User: How can a nanobody grip a site where exposed strands mix small polar side chains with leucines, and acidic residues lie nearby? The target is the protein export chaperone SecB from Alteromonadales.

Target sequence: MDRWNNLKSHFEQDDSLRDIIVTSESRDSWELFFAALQSAEYSHAFTHGGNIATLPDSIDSIWKLQNDAPTLLSVQVGELLVNCHFFKSYEIEFDIDPKDINSKTDFVVLFNFLSWLNKSIKSSVVLTHENSREEVILSIE

Starting nanobody: QLQLVESGGGLVQAGGSMRLSCAASRNIGIFPVGWHRQAPGKQRELVAKINVVLPQYADSVKGRFTISRDNTKNTVYLQMNSLKVEDTAVYYCAAKPPGTTYDYWGQGTQVTVSS

This is the structural model for those sequences.
């Protein structure tokens, strides 16, 4: 029984997002993520106050920018748009729209991205329903 | 909020070209933007979409249509070449703010392709 058939109901449209949470006990998780993203073939764009800007190479620089306007990193993962937020030092949080996951092929693309995060950041990755840490869809340890 | 205004539609002969514009009331730099069309008696269909930089196209328009974005003008374009009568429709743009599940829609612009 494949993983998509077991999980596909979690991606039915319900006017909510799905959260990807990378939790690390190490303070170097952001540095690992930025380094991995720089070498990956995922297209991405960083915005500050809604304007495209150069992605800083440190989380501290991003938080400084955040003091006067919102920041966001959008990563294109196949046809999936993955939005990265800069909320915490020990946690990297993304969201996705379940509308973008319509097939086993879409799910495999998502799963490969989660696996890439897990290996690149050396930390567990959890996919959850929006703002619902207890409603786990998938975990990669 | 966000307002979207399509322009550039009109009458064109088959085989001709036309460029549609979707002007946004504010910066939409990385918003997913899609062009949709609805012919009389048919369902609205996605024609072209751009997320960050990589465009995607419906099979019926691949190689003929090009979506592009000019962030300095808050505008997304649909360049339509080698137009066919079956491309006749009202064309709508839609933009989805990142971190949401809903689109803002324009009012549409008519494209009519005559044989």
């Amino acid at each position: 029984m494949d993983r998509w058939n077991n999980l596909k109901s979690h991606f039915e449209q319900d006017d909510s997002l799905r959260d990807i949470i990378v939790t690390s006990e190490s303070r170097d998780s952001w540095e690992l993520f930025f380094a991995a993203l720089q070498s990956a073939e995922y297209s991405h764009a960083f915005t500050h106050g809604g304007n495209i800007a150069t992605l800083p190479d440190s989380i501290d620089s991003i938080w400084k920018l955040q003091n006067d306007a919102p920041t966001l990193l959008s990563v294109q993962v196949g046809e999936l748009l993955v939005n990265c937020h800069f909320f915490k030092s020990y946690e990297i949080e993304f969201d996705i729209d379940p509308k973008d996951i319509n097939s086993k092929t879409d799910f495999v693309v998502l799963f490969n991205f989660l696996s890439w995060l897990n290996k690149s950041i050396k930390s567990s990755v959890v996919l959850t329903h929006e703002n619902s840490r207890e409603e786990v869809i998938l975990s990669i340890e | 909020q966000l307002q979207l205004v399509e322009s550039g539609g009109g009458l064109v002969q088959a085989g001709g070209s036309m460029r549609l514009s979707c002007a946004a009331s504010r910066n939409i730099g990385i918003f997913p933007v899609g062009w949709h069309r609805q012919a009389p008696g048919k369902q609205r269909e996605l024609v072209a979409k751009i997320n960050v930089v990589l465009p995607q196209y419906a099979d019926s328009v691949k190689g003929r249509f090009t979506i592009s974005r000019d962030n300095t003008k808050n505008t997304v374009y649909l360049q339509m070449n080698s137009l066919k009568v079956e491309d006749t429709a009202v064309y709508y743009c839609a933009a989805k703010p990142p971190g949401t599940t809903y689109d803002y829609w324009g009012q549409g612009t008519q494209v009519t392709v005559s044989s």

Advisor: It has to cover nonpolar surface without burying polar groups that lack partners. Every structure and outcome here is computed, with no affinity measurement behind it. Numbering runs sequentially along each chain and follows no antibody scheme.

User: In CDR1, binder N27 hydrogen-bonds to target N51 and the G50 backbone, while binder G29 has no consistent partner. What do N27L and G29W do?

Advisor: They give a large predicted loss against the starting baseline, and no reliable pose emerges. Removing the amide's hydrogen bonds or replacing a flexible glycine could each be responsible.

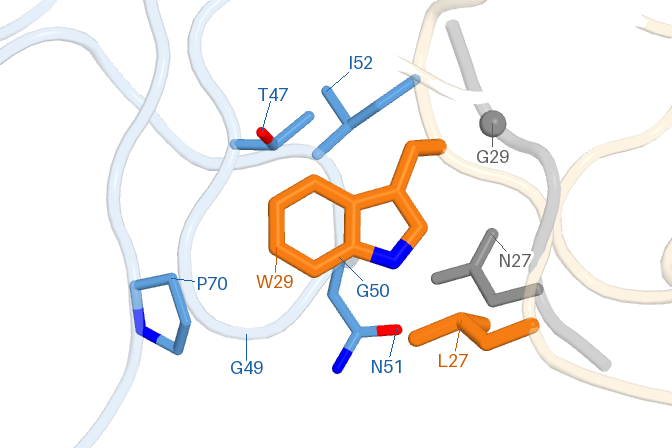
N27L and G29W overlaid on the earlier pose near target G50, N51 and I52, with old side chains gray, new ones orange and target residues blue. These views use one predicted model apiece and draw its polar contacts as dashes; the discussion ignores those that don't recur across predictions.

User: Binder I30 rests against target T47 and I52, and Q56 in CDR2 against target E79. What about I30F with Q56Y?

Advisor: This variant is disfavored by the calculation. F30 meets target T47, G50 and L72, while Y56 stays against E79. Either ring may fit less well than the side chain it replaces.

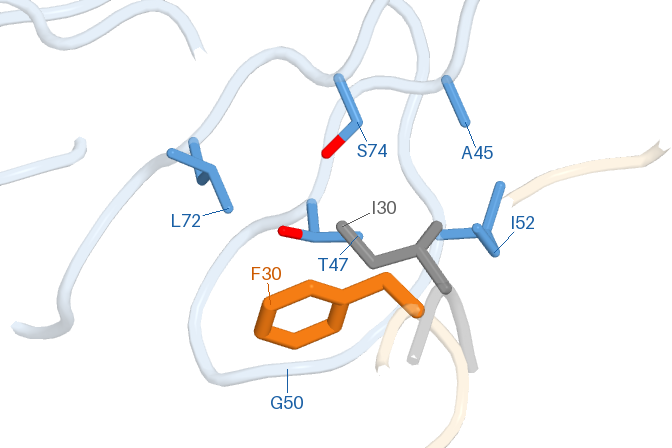
I30F near target T47, G50, I52 and L72.

User: And G29E alone, at that glycine with no regular contact?

Advisor: The predicted loss is large, with no dependable pose. The loop may need glycine's small size or backbone freedom, though the added charge could also matter.

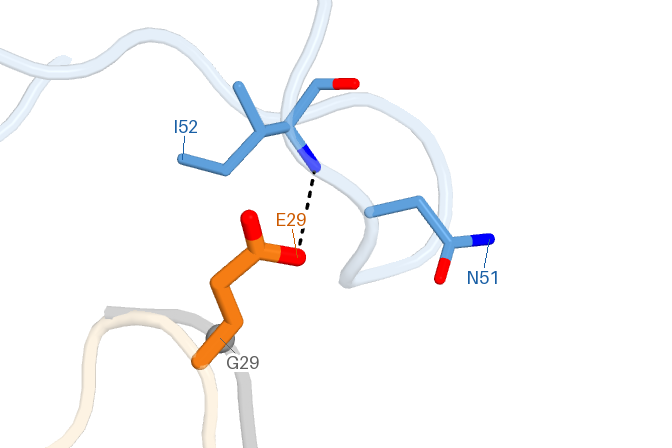
G29E near target N51 and I52.

User: In CDR3, G99 grazes target L17, N83 and D95. Binder T101 lies against target D15, S16 and L17, and its backbone hydrogen-bonds to target K99. How do G99R and T101V fare?

Advisor: They bring a predicted gain and become the baseline. R99 reaches target H85 and F87, while V101 covers the same loop plus D97, without the backbone bond. Arginine plausibly fills space beside the rings, and valine may suit L17, but neither edit can be credited separately.

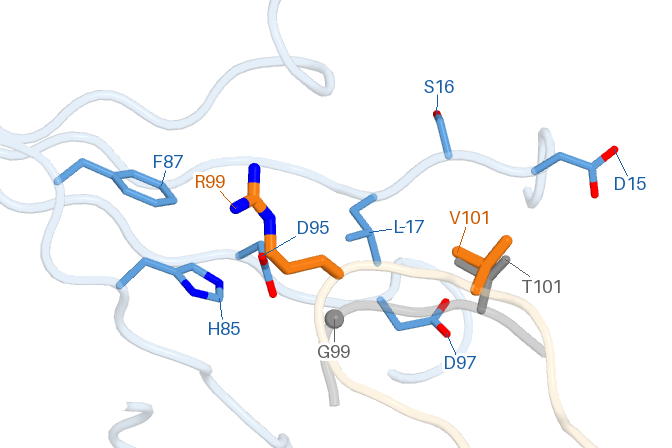
G99R and T101V with target D15, S16, L17, H85 and F87.

User: Binder I30 now touches target A45, T47 and I52. In CDR2, binder N51 contacts target L81 and hydrogen-bonds to the E79 backbone. What of I30N with N51T?

Advisor: The pair is favored by the calculation and carried forward. N30 hydrogen-bonds to target T47 and touches L72, while T51 bonds to target Q76 and still meets L81. Compact polar groups may suit these partly polar strands.

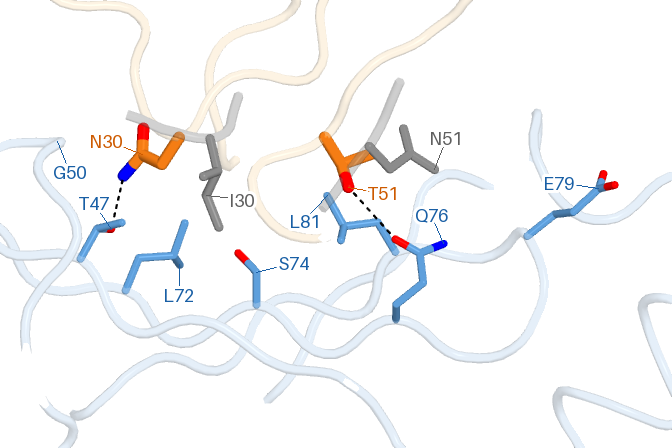
I30N and N51T with target T47, L72, Q76 and L81.

User: Binder P98 in CDR3 shares target L72 with N30, which also bonds to T47. Suppose the edits are N30D and P98S?

Advisor: A large predicted loss follows, without a trustworthy pose. Partly burying a carboxylate could be costly, as could losing proline's rigidity.

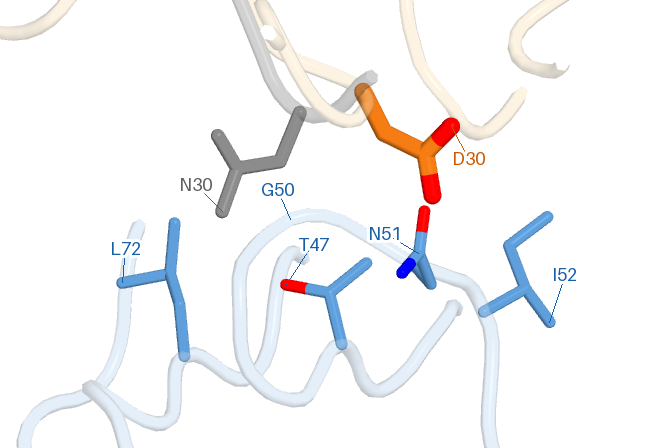
N30D overlaid on the earlier pose near target T47 and L72.

User: V53 in CDR2 covers target S43, H44, S74 and Q76. Binder V101 sits on target D15, S16 and L17, now with a backbone bond to K99. What happens with V53G and V101Y?

Advisor: They are strongly disfavored by the calculation. G53 only brushes target S43 and Q76. Y101 gains a hydrogen bond to target Q13 but leaves L17, and binder K49 loses its salt bridge to target D100. The new contacts apparently cannot repay those lost.

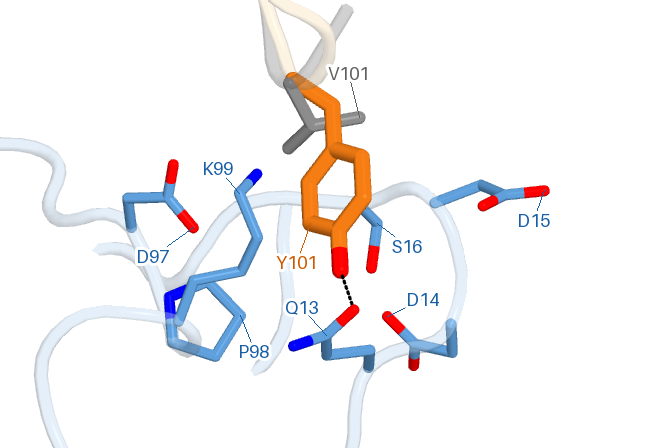
V101Y near target Q13, D15, S16 and K99.

User: P32 in CDR1 leans on target L81. What does P32V do?

Advisor: It yields a predicted gain and joins the baseline. V32 hardly reaches L81, so direct contact does not explain this. Binder Q56 gains a bond to the target E79 backbone, while N30 loses its bond to target T47. Removing proline may let the loops settle differently.

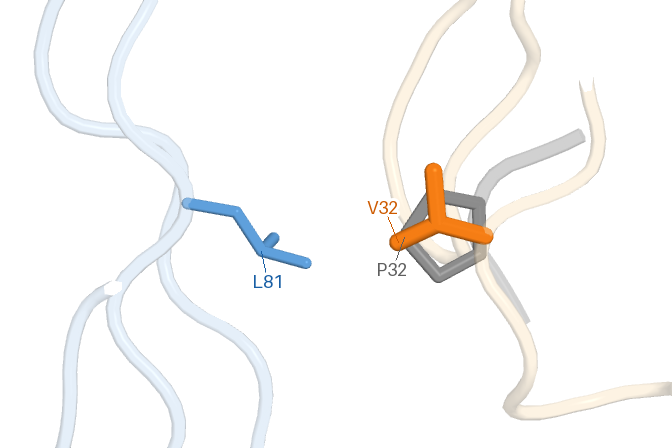
P32V beside target L81.

User: Binder G29 now skims target G50, and V52 in CDR2 sits against target A45, T47 and S74. How about G29S with V52M?

Advisor: The result is a large predicted loss. S29 bonds to the G50 backbone and M52 adds target I52, but binder N27, N30 and V53 each give up some packing. The larger residues may displace their neighbors.

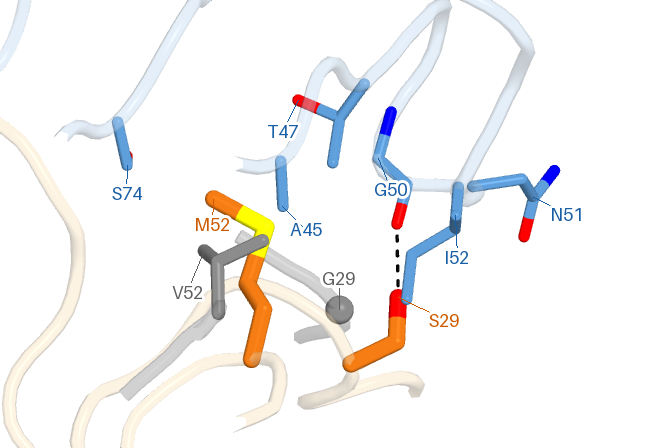
G29S and V52M with target A45, T47, G50, I52 and S74.

User: Binder R99 lies along target H85 and F87. And R99K?

Advisor: The prediction is essentially unchanged, so the baseline keeps arginine. Lysine retains H85 and trades F87 for salt bridges to target E93 and D95. Charge pairing may offset the lost ring contact.

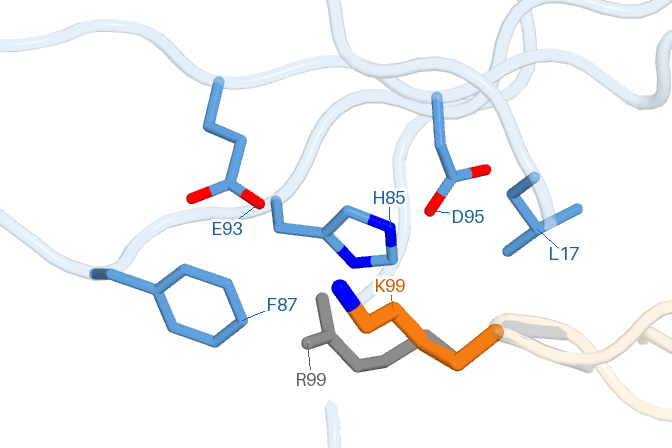
R99K with target H85, F87, E93 and D95.

User: Binder N30 touches target T47, G50 and L72, and binder T51 touches target L81. What comes of N30F with T51N?

Advisor: The calculation strongly disfavors them. F30 loses T47, and binder N27 loses its bond to target N51, although the binder's new N51 bonds to target Q76. The ring may be too bulky for CDR1 here, but its effect is not isolated.

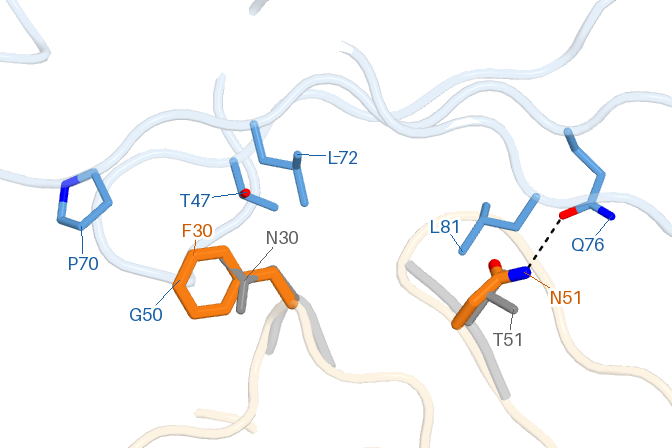
N30F and T51N with target G50, L72, Q76 and L81.

User: F31 in CDR1 makes no lasting contact with the target. What about F31D?

Advisor: There is no clear predicted change, and F31 stays. D31 also lacks a steady partner, which may explain why such different chemistry is tolerated despite shifts in nearby contacts.

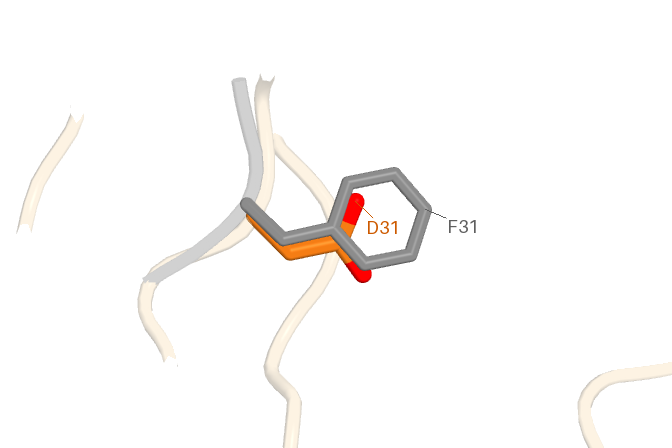
F31D, with no target residue near enough to draw.

User: With binder N30 on target T47, G50 and L72, and binder V101 on target D15, S16 and L17, how do N30T and V101T fare?

Advisor: They produce a predicted loss. T30 leaves G50, and binder N27 loses its contacts with target G50 and N51. T101 adds hydrogen bonds involving target D15 and K99, which seem insufficient to compensate.

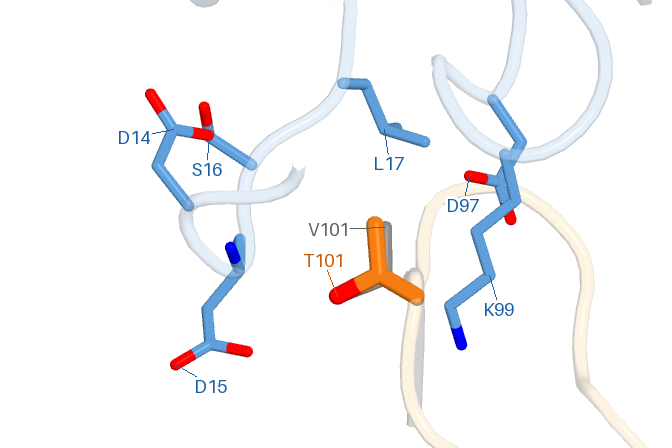
V101T near target D15, S16, L17 and K99.

User: From those same baseline contacts, what if V101T comes with N30I?

Advisor: Here the predicted loss is large. T101 makes the same bonds and N27 loses the same contacts, but binder residues 30 and 98 both leave target L72. Only position 30 differs from the previous variant, suggesting that isoleucine suits it less than threonine.

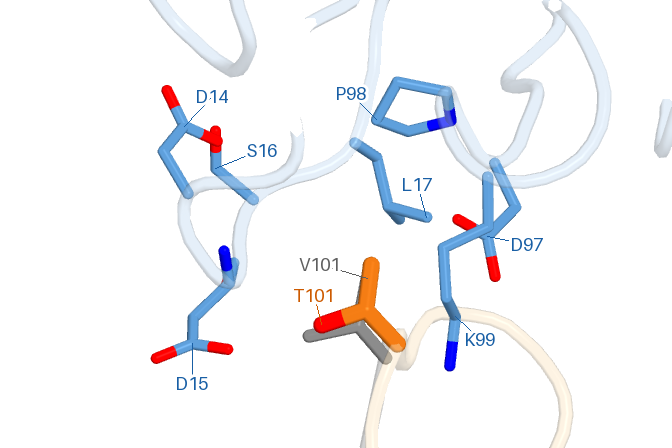
V101T near target D15, L17, D97 and K99.

User: Binder V52 contacts target A45, T47 and S74. What does V52I do alone?

Advisor: It is disfavored by the calculation. Isoleucine keeps those partners, but binder Q56 loses its bond to the target E79 backbone. Even one extra carbon may nudge CDR2 out of place.

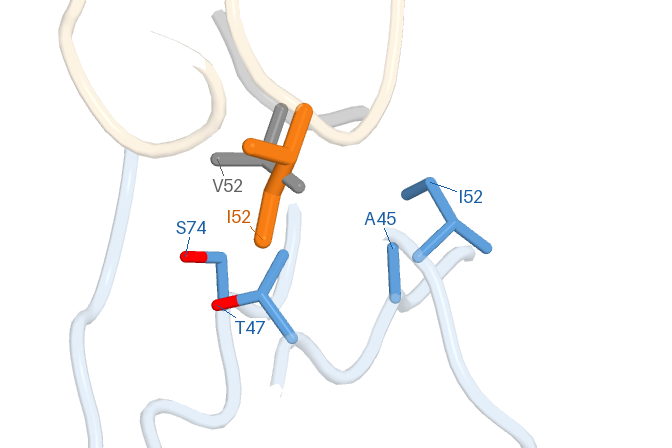
Binder V52I with target A45, T47, I52 and S74.

User: Which design comes out best, and what does this target want?

Advisor: The best carries I30N, P32V, N51T, G99R and T101V, a large predicted gain over the start, with a confidently modelled interface.

Final sequence: QLQLVESGGGLVQAGGSMRLSCAASRNIGNFVVGWHRQAPGKQRELVAKITVVLPQYADSVKGRFTISRDNTKNTVYLQMNSLKVEDTAVYYCAAKPPRTVYDYWGQGTQVTVSS

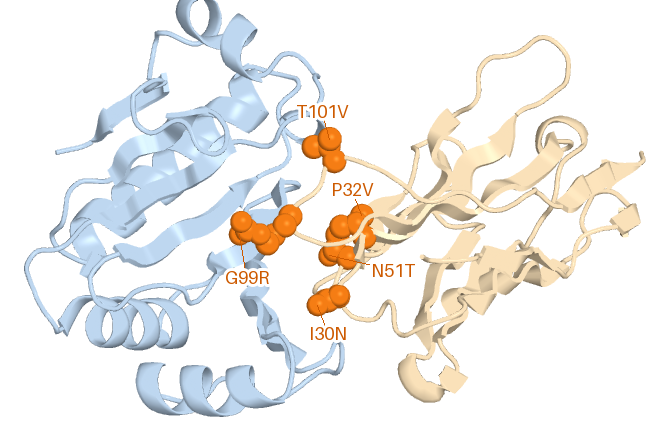
The final complex, with target pale blue, binder pale orange and side chains that differ from the start as orange spheres.

The predictions favor compact side chains over the target's strands: polar N30 against target T47 and L72, T51 against target L81, and valines at binder positions 52 and 53. They also prefer valine to proline at 32. In CDR3, they favor a long cationic residue at 99, either arginine or lysine, beside target H85, together with V101 on the target's D15 to L17 loop. Binder N27 and Q56 supply modelled hydrogen bonds, while binder K49 and K96 pair with target D100 and D97.

The predictions argue against replacing binder G29 or enlarging V52. Less certainly, since these edits come in pairs, they discourage bulk or negative charge at 30, glycine at 53 and tyrosine at 101. A new hydrogen bond often accompanies a predicted loss when neighboring contacts give way.